# Design review: a minibinder against an AraC family regulator

The surface under review belongs to an AraC family transcriptional regulator from Paracoccus siganidrum. It is mostly helical, with aromatic and aliphatic side chains lying among arginines and a short stretch of loop. The sequence shown may represent a single domain of the protein.

Target sequence: MSAQFKQCFGVSIFGYLRRRRLEAARELLRREDDSVARIGYRVGFDSPAAFSTAYKRQFGHSPSQETRLAPLRR

Starting binder, 83 residues: SSSLLSILESLLSNEEIAEEFASELAKGVKSPKDRIKLLDQFRKEIRVVARKAREGALTPEEVIRSFDKVLVKYFRKIIKRNQ

All structures and binding outcomes here are computational predictions, and none has been measured. Each mutant is made from, and compared with, the best design so far, called the template. Residues belong to the binder unless marked as the target's.

## Helix 4, the tail and helix 2

The first mutant carries I64V in helix 4 and Q83R at the C terminus, and the predicted verdict is neutral. Neither it nor the starting design can be placed reliably on the target, so no contacts show what the smaller side chain or the added charge does. The starting design remains the template.

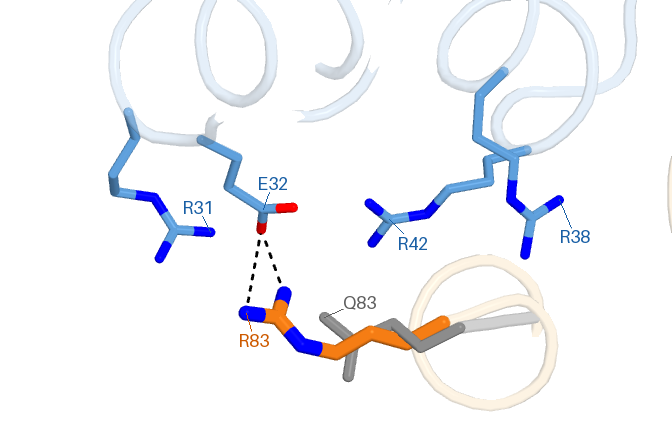
Q83R with target R31, E32, R38 and R42; in close-ups the old side chain is gray, the new one orange and target residues blue. Here and below, any dashes link polar atoms that lie close in one sampled model; a bond that most other predictions lack is treated as absent in the text.

Once I17L, E20A and F21L are made in helix 2, the modelled interaction is strengthened. The binder now takes a defined position, with L17 against target M1, F5 and I13, and L21 against target L17. A20 has no lasting contact. The leucines may fit this nonpolar patch better than their predecessors, and alanine may steady the helix, but the contributions cannot be separated. All three mutations enter the template.

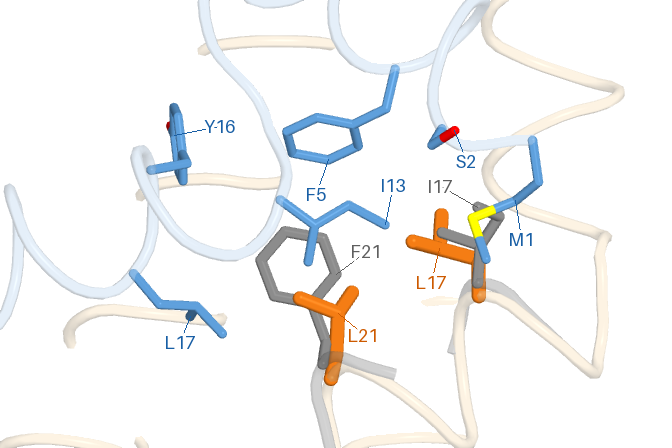
I17L and F21L with target M1, F5, I13, Y16 and L17.

## The central contacts and their hydrophobic flanks

E24D, D68K and F75L together are predicted to be strongly affinity-reducing. In the template, E24 of helix 2 lies against target F14 and L17 and makes a salt bridge and a backbone hydrogen bond with target R21. On helix 4, D68 bonds to target Y16 and R20, while F75 covers target L17, R20 and R21. The mutant has no dependable placement and is dropped. Lysine facing an arginine is a plausible cause, though the shorter side chains at 24 and 75 may contribute.

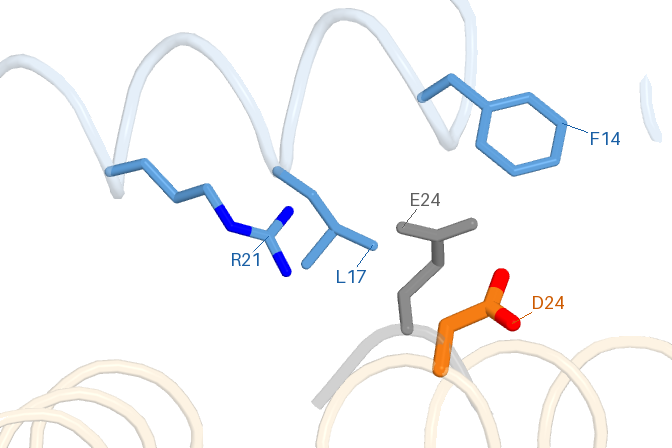
E24D laid onto the template's pose, with target F14, L17 and R21.

For the modelled complex, L4F with L17V and I79L is an affinity-reducing change. These positions are spread across the site: L4 in helix 1 meets target C8, L17 sits against target M1, F5 and I13, and I79 in helix 4 meets target V43. Every replacement is still hydrophobic, yet the binder's position becomes uncertain, suggesting that shape matters somewhere among them. The template stands.

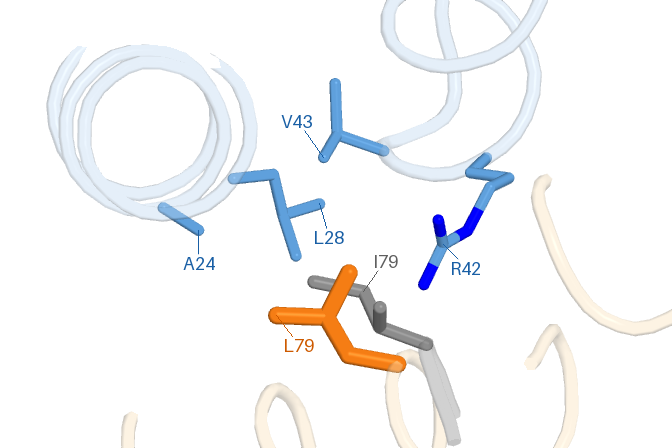
I79L with target A24, L28, R42 and V43.

With D68N alone, the binder is expected to bind far more loosely. D68 forms a hydrogen bond with target Y16 and a salt bridge with target R20. Asparagine has nearly the same size and can still hydrogen-bond, but it is uncharged, and the mutant finds no convincing binding mode. The negative charge opposite target R20 therefore appears to anchor the interface, and D68 stays.

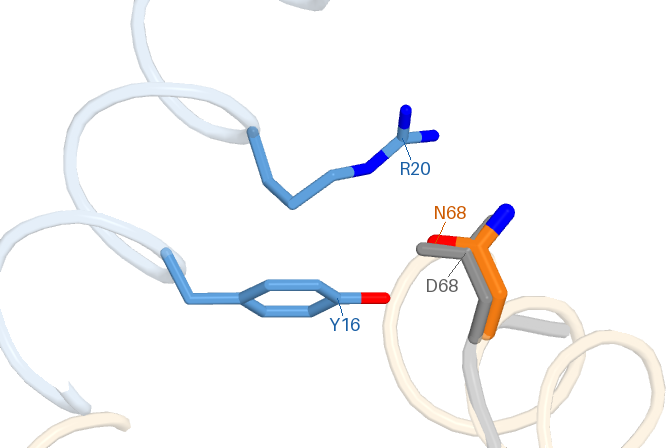
D68N laid onto the template's pose, with target Y16 and R20.

For L17V, E24L and L71I, the computed verdict is neutral. The shorter V17 keeps target M1 but loses target F5 and I13. L24 retains the packing on target F14 and L17 and the backbone bond to target R21, without the salt bridge. In helix 4, I71 holds target Y16 and L17 but releases target R20, and R76 loses a salt bridge to target E27. These salt bridges seem more dispensable than that of D68, although the mutations could be offsetting one another. None is kept.

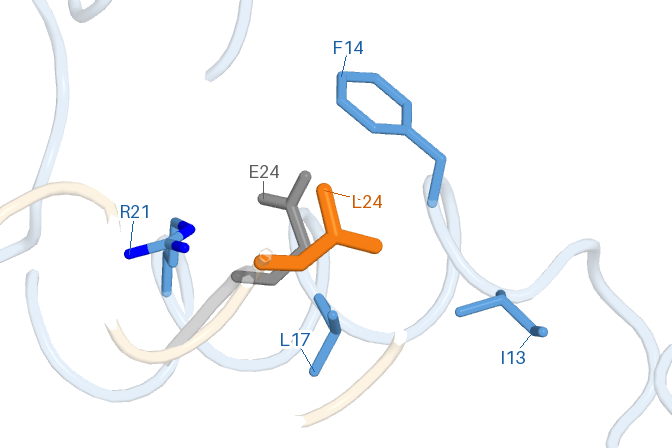
E24L with target I13, F14, L17 and R21.

Once L17M, D68W and I79Y are made, the predicted interaction is severely undermined. A flexible methionine replaces the leucine on target M1, F5 and I13, and large rings replace the side chains facing target R20 and V43. No reliable complex emerges, and the mutant is discarded. Given D68N, losing the acid could be explanation enough, so little can be concluded about M17 or Y79.

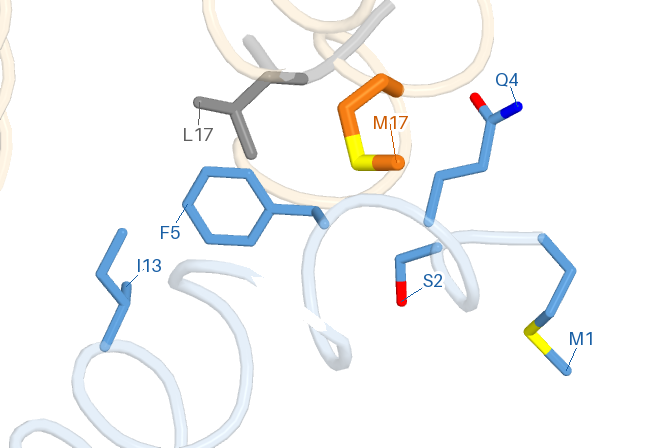
L17M with target M1, S2, Q4, F5 and I13.

The helix 1 pair I7S and L11R is computed to be affinity-reducing. In the template, I7 rests on target Q4 and C8, and L11 on target Q4, F5 and F9; the mutant has no settled position. Serine offers little nonpolar surface, and arginine would bring a charge against the phenylalanines, where it is costly to bury. Either could account for the loss, and I7 and L11 remain.

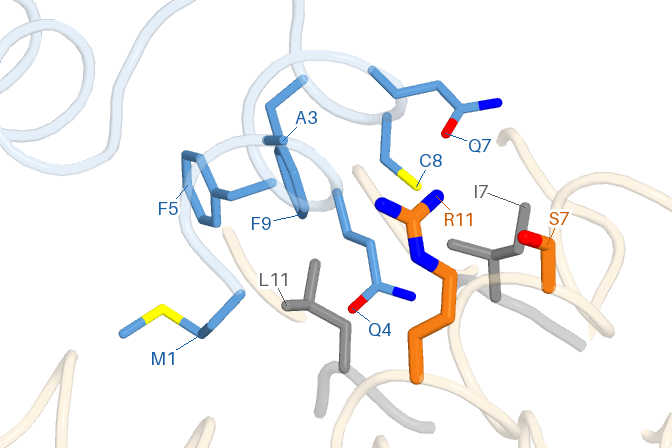
L11R and I7S laid onto the template's pose, with target Q4, F5, C8 and F9.

In complex with the target, the L21F, D68Q and I79E mutant is predicted to lose a great deal of affinity. It restores a ring where L21 meets target L17, neutralizes the partner of target R20, and puts a charge where I79 touches target V43. Its binding mode is unresolved, and it is set aside. The new acid at 79 evidently does not rescue a design lacking the one at 68.

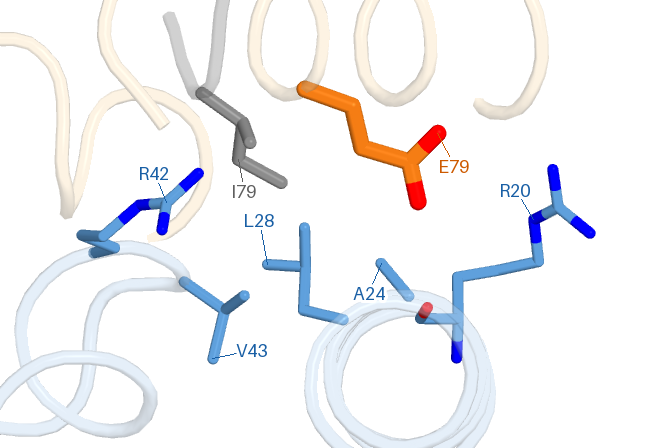
I79E with target R20, A24, L28, R42 and V43.

With L11V, L21F and K27W, the binder is expected to bind more loosely. Valine shortens the side chain that reaches target Q4, F5 and F9, and phenylalanine enlarges the one against target L17. Tryptophan replaces a helix 2 lysine that only grazes target R21. The mutant cannot be placed with confidence and is not kept. Every design with F21 shares that uncertainty, which hints at a preference for leucine, but the mutation is never isolated.

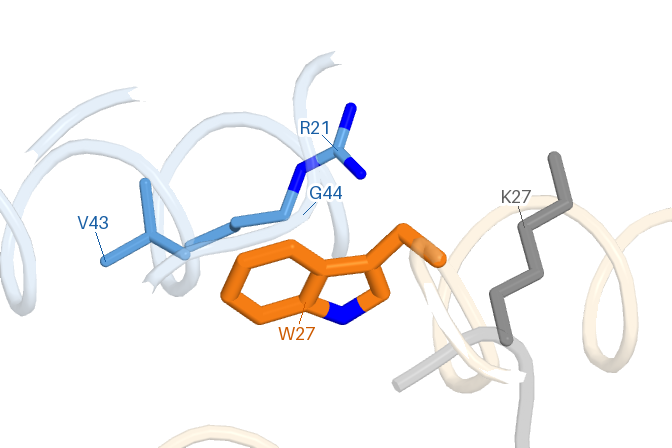
K27W with target R21, V43 and G44.

## Helix 4 opposite target R20 and R21

For V63L with F75I, the predicted verdict is a large gain. Position 63 has no persistent target contact before or after. I75 stays against target R20 and R21 but gives up target L17, which L25 now contacts in place of L21. Farther along, K30 reaches target Y41, and N82 hydrogen-bonds to the backbone of target R42. The smaller side chain at 75 may let the binder settle toward this end of the site, although L63 could also act through the binder's own fold. Both mutations join the template.

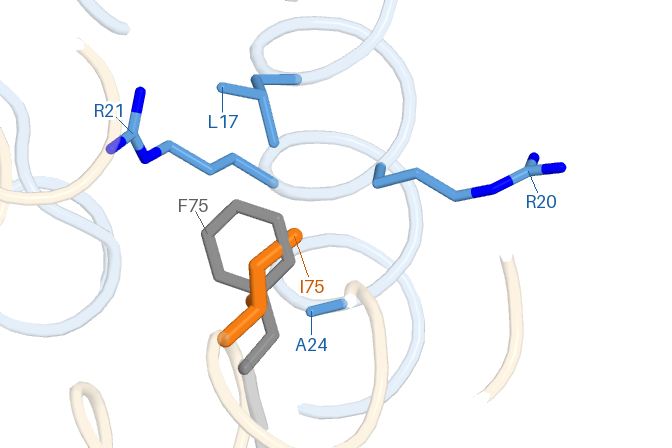
F75I with target L17, R20, R21 and A24.

## The helix 1 edge

Once L4K is made, the modelled interaction is preserved much as in the template. L4 only brushes target C8, whereas lysine lies against it, presumably using its hydrocarbon stem. I7 also picks up target Q7, and Q83 gains a backbone hydrogen bond with target R38. These peripheral additions bring no clear benefit, so L4 stays.

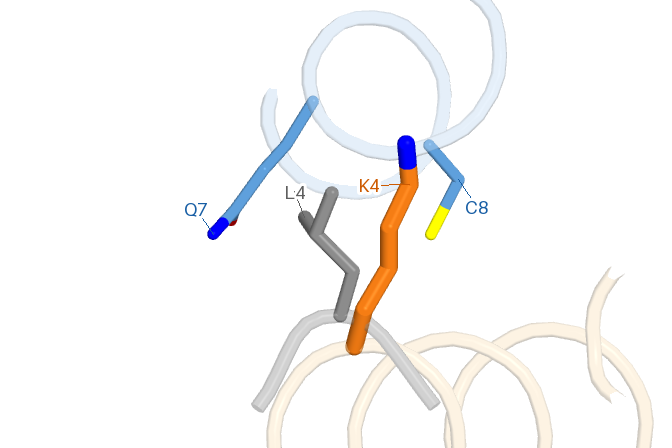
L4K with target Q7 and C8.

S10E is predicted to be affinity-neutral. S10 makes only glancing contact with target Q4, and the glutamate finds no steady partner, probably leaving its charge in solvent. The Q83 backbone bond with target R38 appears again, still without an evident gain. The template is unchanged.

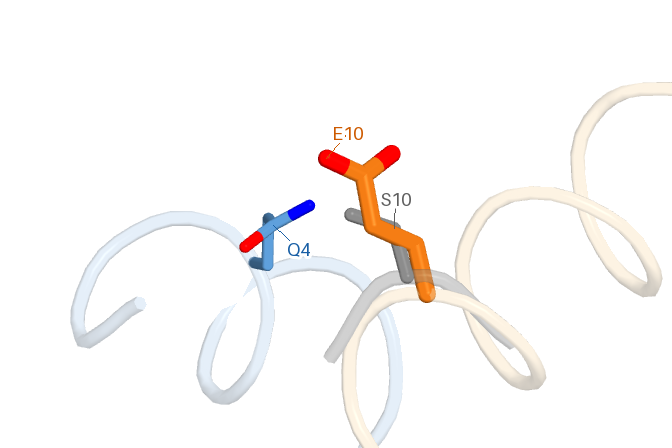
S10E with target Q4.

## Packing across helices 1, 2 and 4

For the computed complex, I7A with E24D and I79T is a strongly affinity-reducing change. I7 lies against target Q4 and C8, but alanine scarcely reaches target Q4. T79 keeps target R42 and loses target V43, while D24 retains the glutamate's contacts. Elsewhere, L11 comes away from target Q4 and F9, and binder L17 from target F5. New contacts of L21 with target F14 and F67 with target I13 do not compensate. Thinner packing at both ends of the site is a likely cause, though aspartate's poor helix propensity may add to it. The mutant is dropped.

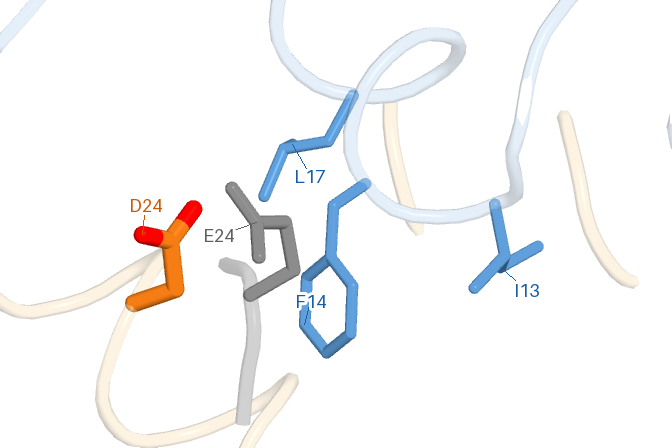
E24D with target I13, F14 and L17.

With L25V, F67W and D68F, the binder is expected to bind far more loosely. In the template, L25 touches target L17 and has a backbone bond with target R21, F67 nestles among target F5, F9 and Y16, and D68 pairs with target Y16 and R20. The mutant yields no trustworthy arrangement and is not adopted. Removing the acid may again suffice, obscuring any effect of the shorter V25 or bulkier W67.

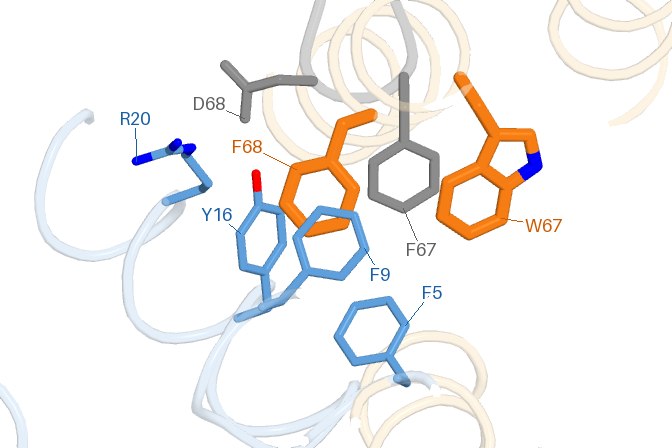
F67W and D68F laid onto the template's pose, with target F5, F9, Y16 and R20.

## Helix 2 along target F14, L17 and R21

For E24V alone, the computed verdict is a large loss. Valine keeps the packing on target F14 and L17 and the backbone bond to target R21, and only K30's contact with target Y41 disappears, so contacts explain little. Charge alone is an unlikely answer, since L24 is tolerated in combination on an earlier template. Valine branches close to the backbone and, like aspartate, favors helices less than glutamate or leucine does, so it may unsettle helix 2. E24 stays.

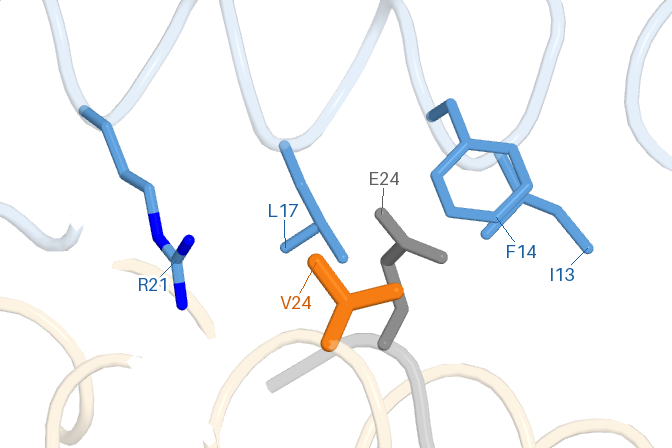
E24V with target I13, F14, L17 and R21.

Once G28T is made, the predicted interaction is strengthened. Glycine, near the end of helix 2, hardly reaches target R21 and G44, whereas threonine rests against both. L21 also regains target L17, while E24 loses its backbone bond to target R21. The added side chain appears to fill a gap beside the target's loop, and T28 enters the template.

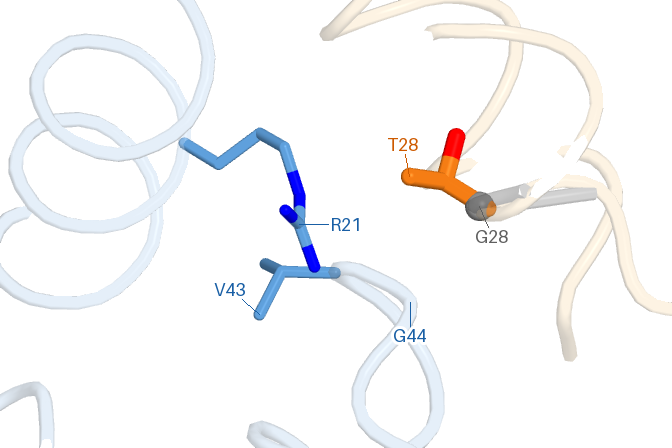
G28T with target R21, V43 and G44.

## Helix 4 beside the contact face

For the modelled complex, V70S is a strongly affinity-reducing change. Neither valine nor serine holds a contact with the target, so the interface offers no direct explanation. Valine may support the binder's own packing next to F67 and L71, a role that a small polar side chain would fill poorly. V70 is retained.

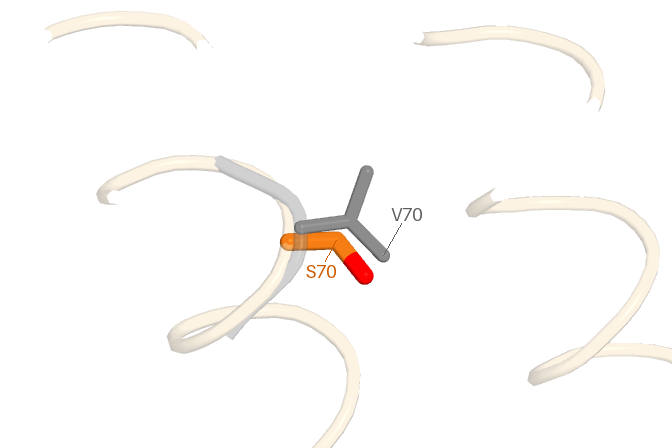
V70S, with no target residue close enough to be drawn.

## The whole interface

The best design carries I17L, E20A, F21L, G28T, V63L and F75I. It is predicted to bind far better than the start, and its interface is modelled with confidence.

Final sequence: SSSLLSILESLLSNEELAEALASELAKTVKSPKDRIKLLDQFRKEIRVVARKAREGALTPEELIRSFDKVLVKYIRKIIKRNQ

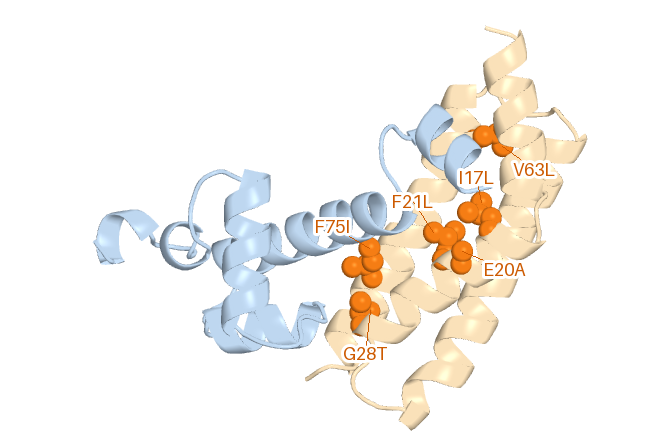
The final complex, with the target pale blue, the binder pale orange and side chains that differ from the start as orange spheres.

The predictions favor a broad hydrophobic face with a well-placed acid. The clearest requirement is D68 opposite target Y16 and R20: every mutant that replaces it fares far worse, even with asparagine as the only change. Nonpolar I7, L8, L11, L17, I64 and F67 cover the patch around target F5, C8 and F9, while L21, L25 and L71 surround target L17. Several of these assignments rest on modelled contacts or combined mutations alone.

Toward the other end, the predictions favor threonine over glycine at 28, against target R21 and G44. They also favor isoleucine at 75, tested only alongside L63, and retaining I79 against target L28, R42 and V43. Polar contacts finish this edge, with K30 forming a salt bridge to target D46 and a hydrogen bond to the backbone of target F45, and N82 bonding to the backbone of target R42.

Position 24 appears to suit a helix-friendly side chain that can lie on target F14 and L17, such as glutamate or perhaps leucine, while the edge tolerates K4 or E10. The changes to avoid are removing the charge at 68, placing valine at 24 or serine at 70 and, on the weaker evidence of combined mutants, putting small or charged residues at 7, 11 and 79 or phenylalanine at 21.